# Minibinder substitutions against a YhcG N-terminal domain-containing protein

The target is a bacterial YhcG N-terminal domain-containing protein.

Target sequence: MSNLNQLNGLFKDLSLIIEQGKKLVVSQVNSTLTLTYWEIGKRINIDVLQNQRAEYGKQIVVTVATQLVEKYGRSFSARNLHRMMQFAEEFPDFKIVTPLVAQLSWSHFLILFSVKNKSERMFYAKKFVESLWSKRKNGNKKIGKGI

Starting binder: SYDWLAEEAGNPLALGVLYLIFGPKEVAEMWKRVREELKDKNPSGEEIFREVAKRMGVPDDFIEELVAL

Folding the sequences together gives this model.
């Protein structure tokens, strides 16, 4: 019809490409940060295991957190380091943790760490899987329907 | 390390969900038991996964959602 209709179609297509790219960048940052926290927890757990003293683990975490908070900020508080250690304990395998961090943020793992009961963990797991299927459904609608 | 589990199952995300519920030690121990019991049937990783999840108390409809991930 008009060149304006073609330009509107182009703008919508380019806007979708830009927004998908922005979502991928945010997702990659979240996954990288969460995996970094896993690596930190794993490294601290190795030190604690090699020393084999519970009091050593408490003292080293507090000392290291003080230095890390000063250099890198509040994300590395002793509380958060203990949560990173728990993360590496509950998910010891790189090949299993990597697909999870592609889908779950650090906040989702924090919720998991607060839940000890297996029935409650089953409920959380069901909600997570429902979210994955919902994302796949919505992704298909975006791709299949609307350029 | 349980990296061999991810490769045998062929679906690390589904295994990750079992880890969320039961923890890595319990999943790996059940996996080894099921693999040994079914060895003569030459089971696929998905077949072992289904039996593991069933024995651990995952409902059948949820198992179907997991294997399709």
């Amino acid at each position: 019809m008009s060149n304006l209709n073609q330009l509107n179609g182009l703008f919508k297509d380019l806007s979708l490409i830009i927004e998908q790219g922005k979502k991928l960048v945010v997702s990659q940052v979240n996954s990288t940060l969460t995996l970094t926290y896993w690596e930190i927890g794993k490294r601290i757990n190795i030190d604690v295991l090699q020393n084999q003293r519970a009091e050593y683990g408490k003292q080293i975490v507090v000392t290291v957190a003080t230095q890390l908070v000063e250099k890198y900020g509040r994300s590395f508080s002793a509380r958060n380091l203990h949560r990173m250690m728990q993360f590496a304990e509950e998910f010891p395998d790189f090949k299993i943790v990597t697909p999870l961090v592609a889908q779950l943020s650090w906040s989702h793992f924090l919720i998991l760490f607060s839940v000890k009961n297996k029935s409650e963990r089953m409920f959380y797991a069901k909600k997570f899987v429902e979210s994955l299927w919902s994302k796949r459904k919505n992704g298909n609608k975006k791709i299949g329907k609307g350029i | 390390s349980y990296d061999w589990l991810a490769e045998e199952a062929g679906n690390p995300l589904a295994l990750g969900v079992l880890y969320l519920i039961f923890g890595p030690k319990e999943v790996a121990e059940m996996w080894k038991r099921v693999r040994e019991e079914l060895k003569d049937k030459n089971p696929s990783g998905e077949e072992i996964f289904r039996e593991v999840a069933k024995r651990m108390g995952v409902p059948d409809d949820f198992i179907e959602e997991l294997v399709a991930l």

All structures and binding effects described here are computed, and only experiments could confirm them.

## Helix 2 and the hydrophobic patch around target F128

The first step combines V17D and L20E in binder helix 2. V17 rests against target F128 and V129, while L20 meets target F91, L112 and F128 and hydrogen bonds through its backbone to target R121. With these substitutions, the predicted hold on the target loosens sharply, and no reliable bound arrangement emerges. Burying carboxylates among nonpolar side chains is the likely cost, though neither substitution can be blamed alone. The starting design remains the parent, the best design so far, on which the next step builds.

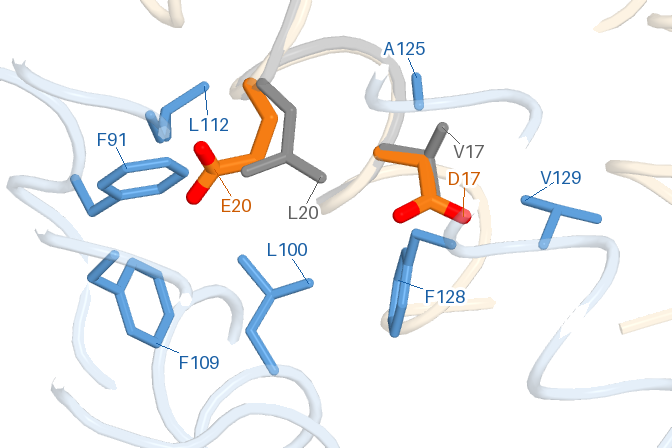
V17D and L20E are overlaid on the parent's pose near target F91, L112, F128 and V129, with old side chains gray, new ones orange and target residues blue. Dashes in these pictures mark polar contacts in a single prediction; a bond that most other predictions lack is treated as absent in the text.

L13I alters a helix 2 leucine that lies against target P99, F128 and L132. Against the parent, it is predicted to leave a far poorer binder, with no dependable placement on the target. Isoleucine is similarly hydrophobic but branches closer to the backbone, so shape or helix preference probably matters here.

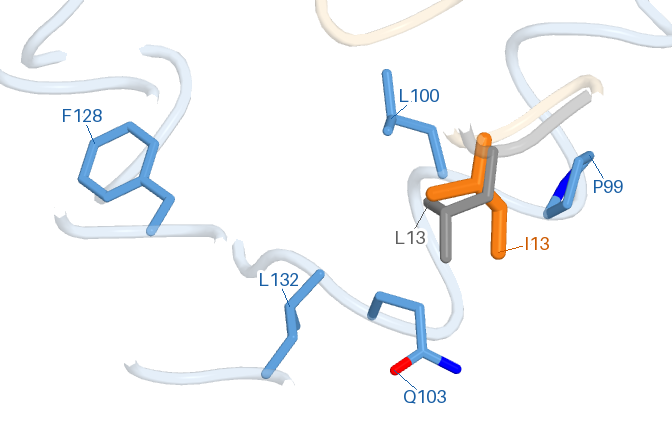
L13I is shown beside target P99, F128 and L132.

## Helix 5 and its flanking loops

L69Y replaces the binder's last residue, which contacts target L132 and W133 and makes a backbone hydrogen bond to target R136. What it produces is much weaker predicted binding. The bound position becomes uncertain, perhaps because a rigid phenol ring cannot fit where leucine does.

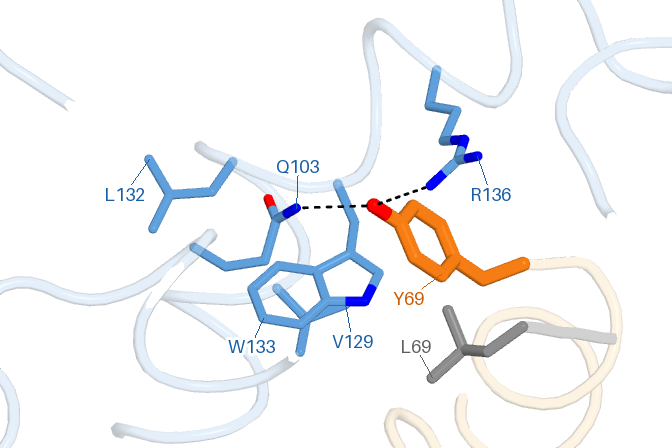
L69Y appears with target L132, W133 and R136.

G57F adds a ring in the loop before helix 5, where glycine only grazes target M122. Given this substitution, modelled binding drops steeply and no convincing complex forms. So slight a contact explains little, but the loop may need a backbone conformation that glycine adopts most easily.

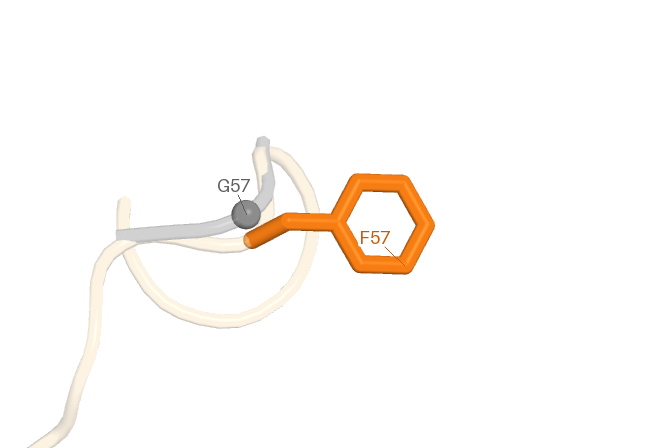
G57F is overlaid on the parent's pose, with no target residue near enough to draw.

E65M removes a charge from helix 5, at a position that just brushes target V129 and W133. In this variant, predicted recognition of the target is far poorer than in the parent, and the docking is unresolved. The glutamate's sparse contacts do not account for the result.

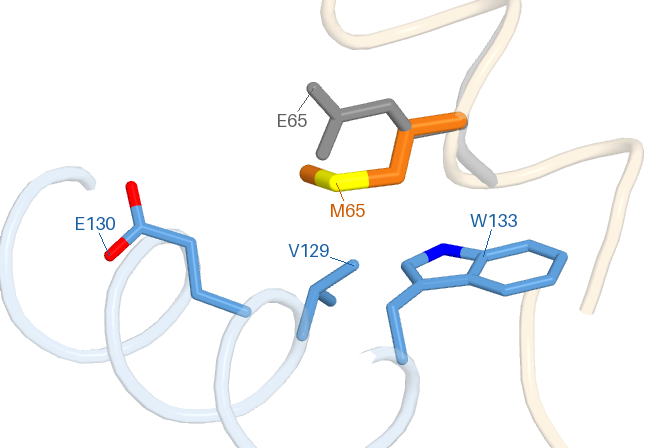
E65M is superimposed on the parent's pose near target V129, E130 and W133.

F62A trims a helix 5 ring that spans target M122, A125, K126 and V129. It is a large predicted loss for binding, leaving no trustworthy model of the complex. A methyl group presumably cannot cover the stretch of target helix that phenylalanine buries.

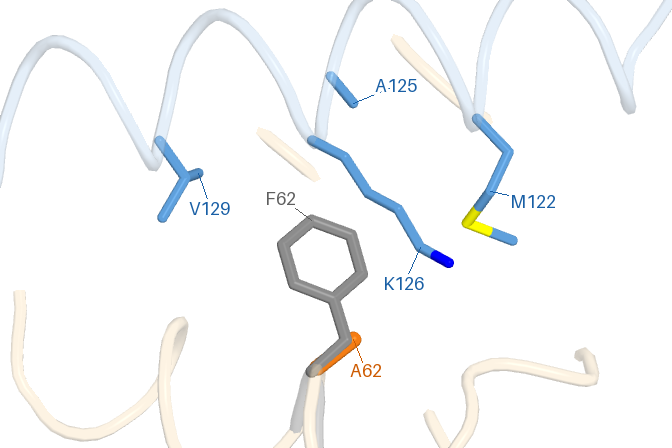
F62A is laid onto the parent's pose beside target M122, A125, K126 and V129.

## The edge around target P92

The next step pairs A6F in helix 1 with E65Q in helix 5. A6 sits against target K95 and I96, and E65 lightly touches target V129 and W133. With both substitutions, the computed hold on the target loosens greatly, and the binder has no settled position. A ring may crowd the space that alanine occupies, but binder position 65 is already sensitive on its own, so either change could be responsible.

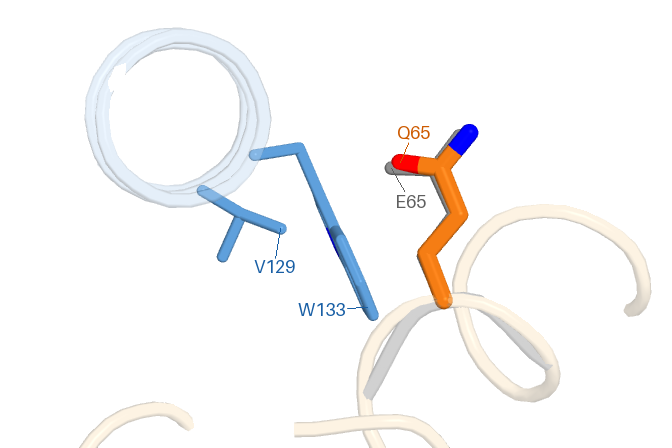
E65Q is overlaid on the parent's pose near target V129 and W133.

Y2F removes a hydroxyl near the binder's N terminus. Y2 leans on target P92 and D93 and hydrogen bonds to the latter through its backbone. Against the parent, Y2F is expected to make a much poorer binder, and its placement is unreliable. Phenylalanine keeps both ring and backbone, so the contacts leave this unexplained.

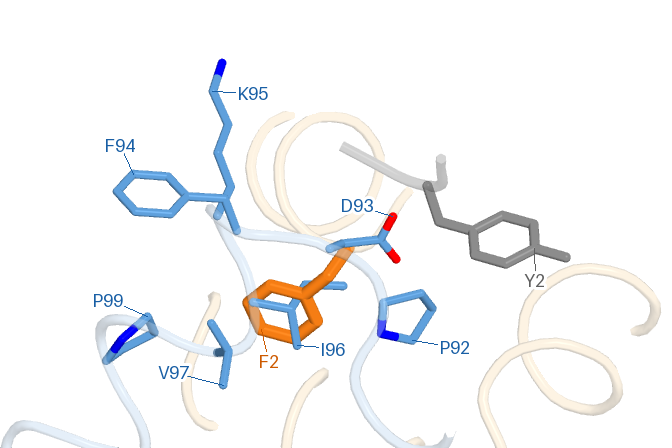
Y2F is superimposed on the parent's pose near target P92, D93 and I96.

P24V changes a helix 3 proline that lies against target E90 and P92. What it produces is tighter predicted binding, and this variant becomes the parent. Valine touches the same target residues, so no new partner explains the gain. It restores a backbone NH and removes the constraint of the proline ring, which may let the helix settle better against the target.

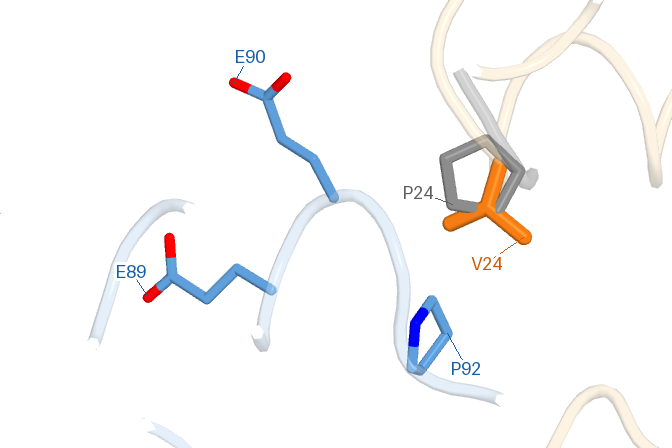
P24V is shown beside target E89, E90 and P92.

## The target helix from K118 to V129

E26D and V58A shorten two binder side chains together. E26, in helix 3, forms a salt bridge with target K118, and the loop residue V58 rests on target M122. Given this pair, predicted binding drops markedly. D26 has no stable partner, and A58 only skims M122. Binder F22 picks up M122, but binder L13 loses target F128 and binder L20 loses target L104. Reduced reach at either site could shift the interface, and the two effects are not separated.

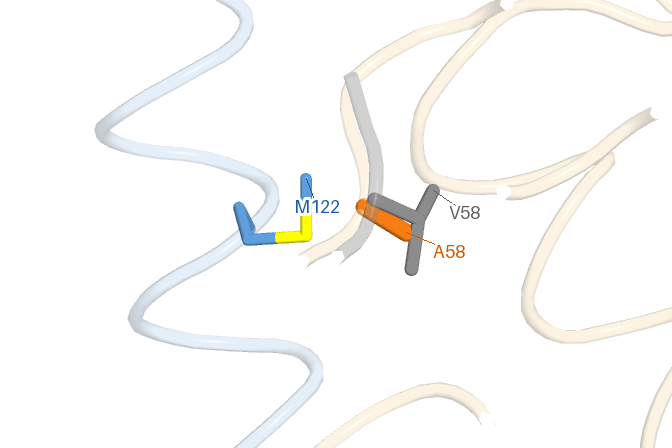
V58A appears next to target M122.

V17A shrinks the helix 2 valine that contacts target F128 and V129. In this variant, computed recognition is far poorer than in the parent, with no clear binding mode. Alanine adds no charge, so missing nonpolar bulk is the likely cause, which also fits the earlier variant containing V17D.

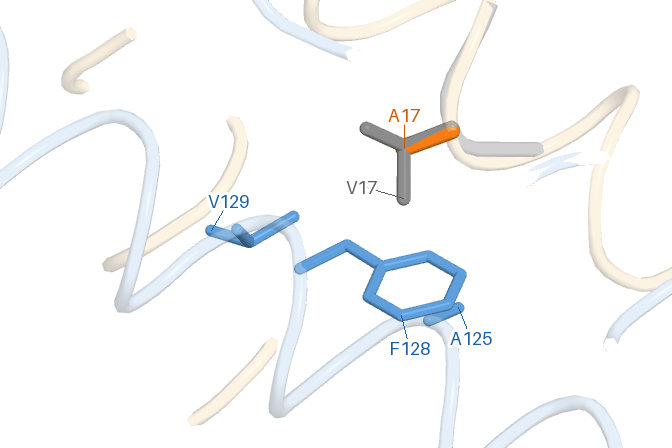
V17A is shown with target A125, F128 and V129.

L20M in helix 2 comes with L66I in helix 5. In the parent, L20 nestles among target F91, L104, L112 and F128, with its backbone hydrogen bonded to target R121, while L66 scarcely reaches target V129. The pair is a predicted gain for binding and is carried forward alongside P24V. M20 keeps those contacts and adds target Y124, whereas I66 stays marginal. Binder E65 gains a backbone hydrogen bond to target W133, and binder I21 loses contact with R121. Flexible methionine may fit the aromatic pocket better, although L66I could also contribute.

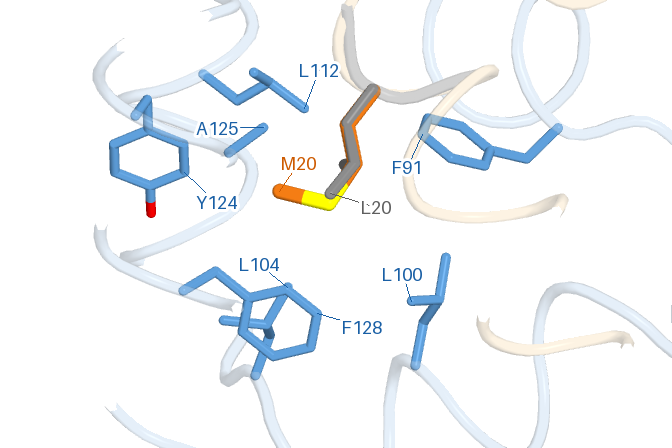
L20M is shown among target F91, L104, L112, Y124 and F128.

## Helix 5 along target M122 to W133

E65L replaces the helix 5 glutamate whose backbone now bonds to target W133. With leucine there, the predicted hold loosens severely, and no well-defined complex results. Leucine has the same backbone, so that bond offers no direct explanation. Methionine, glutamine and leucine all remove the negative charge, which suggests that the charge matters.

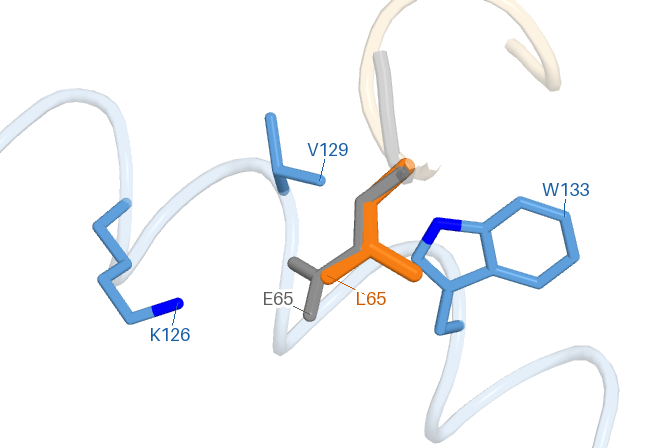
E65L is overlaid on the parent's pose near target K126, V129 and W133.

E26Q neutralizes the helix 3 partner of target K118, and F62Y adds a hydroxyl to the ring covering target M122, A125, K126 and V129. Against the parent, they are predicted to leave a far poorer binder. Q26 only grazes K118. Y62 still meets M122, K126 and V129 and hydrogen bonds to the backbone of A125 and K126. Binder L69 gains target V129, but binder V17 and M20 both lose target F128. The added hydrogen bonds apparently cannot repay the lost salt bridge and core contacts, though neither substitution is tested alone.

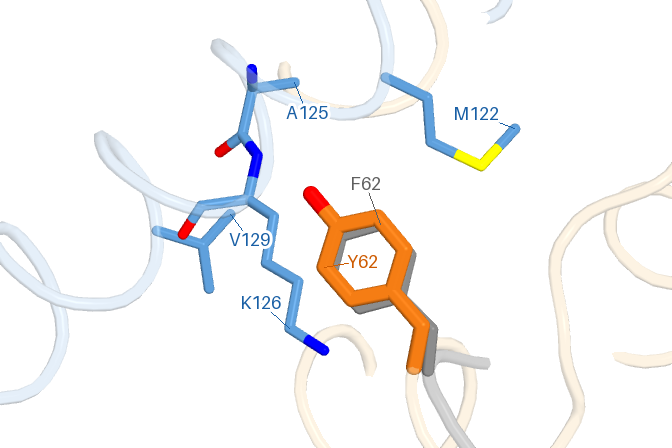
F62Y is shown against target M122, A125, K126 and V129.

A68R puts a long, charged side chain at the end of helix 5, where alanine touches target W133 and makes a backbone hydrogen bond to target R136. What it produces is essentially unaltered predicted binding, and the parent is kept. R68 still lies against W133, without the bond to R136. This position probably leaves room for the charge to reach solvent.

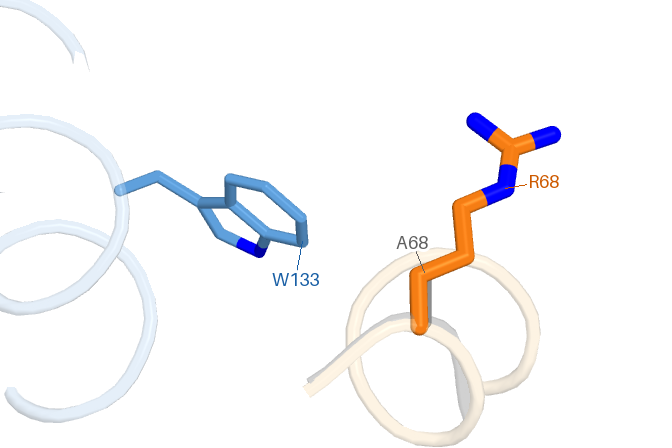
A68R appears beside target W133.

## Around target M122 and the adjoining pocket

P59A changes a proline in the loop before helix 5 that has only a glancing contact with target M122. Given this substitution, expected binding drops sharply, and the binder cannot be placed with confidence. That contact is too slight to explain it, but proline may hold the loop in a shape that positions helix 5.

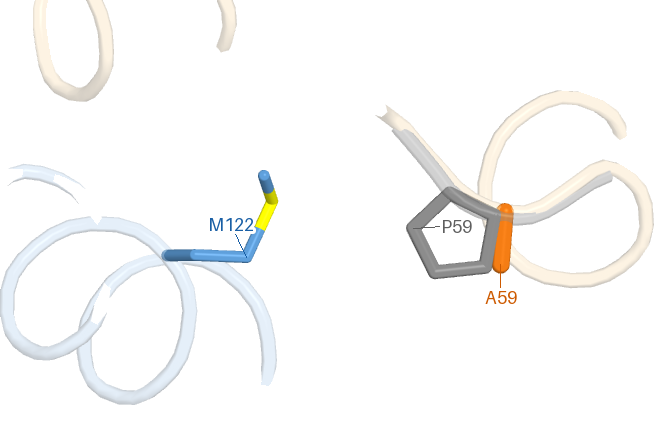
P59A is laid onto the parent's pose near target M122.

M20R and F22A both alter helix 2. M20 sits among target F91, L104, L112, Y124 and F128, with a backbone bond to target R121, and F22 rests against target K118. In this variant, predicted recognition is much poorer than in the parent, and no credible complex emerges. Arginine would bring charge into a nonpolar pocket, as glutamate would in L20E, but losing the F22 ring may also matter.

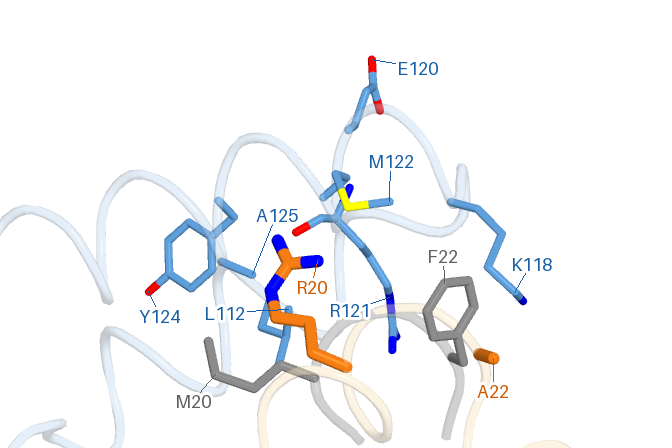
M20R and F22A are overlaid on the parent's pose near target L112, K118, R121 and Y124.

## The interface as a whole

The best design carries P24V, L20M and L66I. It is predicted to bind far better than the starting design, and its interface is modelled with confidence.

Final binder: SYDWLAEEAGNPLALGVLYMIFGVKEVAEMWKRVREELKDKNPSGEEIFREVAKRMGVPDDFIEEIVAL

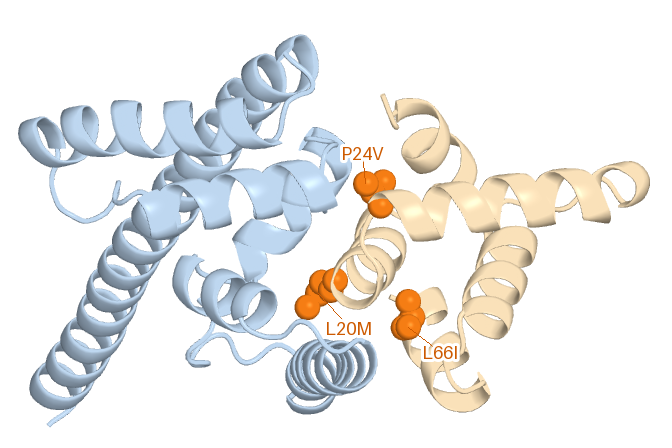
The final complex shows the target in pale blue and the binder in pale orange, with the side chains changed by L20M, P24V and L66I as orange spheres.

The predictions favor a closely fitted nonpolar face on binder helix 2, set against the patch around target F128. That means leucine at 13, valine at 17 and a hydrophobic side chain at 20, where methionine does best in combination with I66. On and just after helix 5, they favor phenylalanine at 62 over target M122 to V129 and leucine at 69 against target L132 and W133.

At the edges, they favor valine over proline at binder position 24, tyrosine at 2 and glutamate at 65, with G57 and P59 kept in the loop. Paired substitutions give more tentative support to a small residue at 6, a ring at 22, valine at 58 and a glutamate at 26 that reaches target K118. Binder position 68 tolerates arginine without benefit.

The predictions argue against putting charge into the hydrophobic face, shrinking its anchors, or assuming that a similar side chain or a lightly contacting position makes a substitution safe.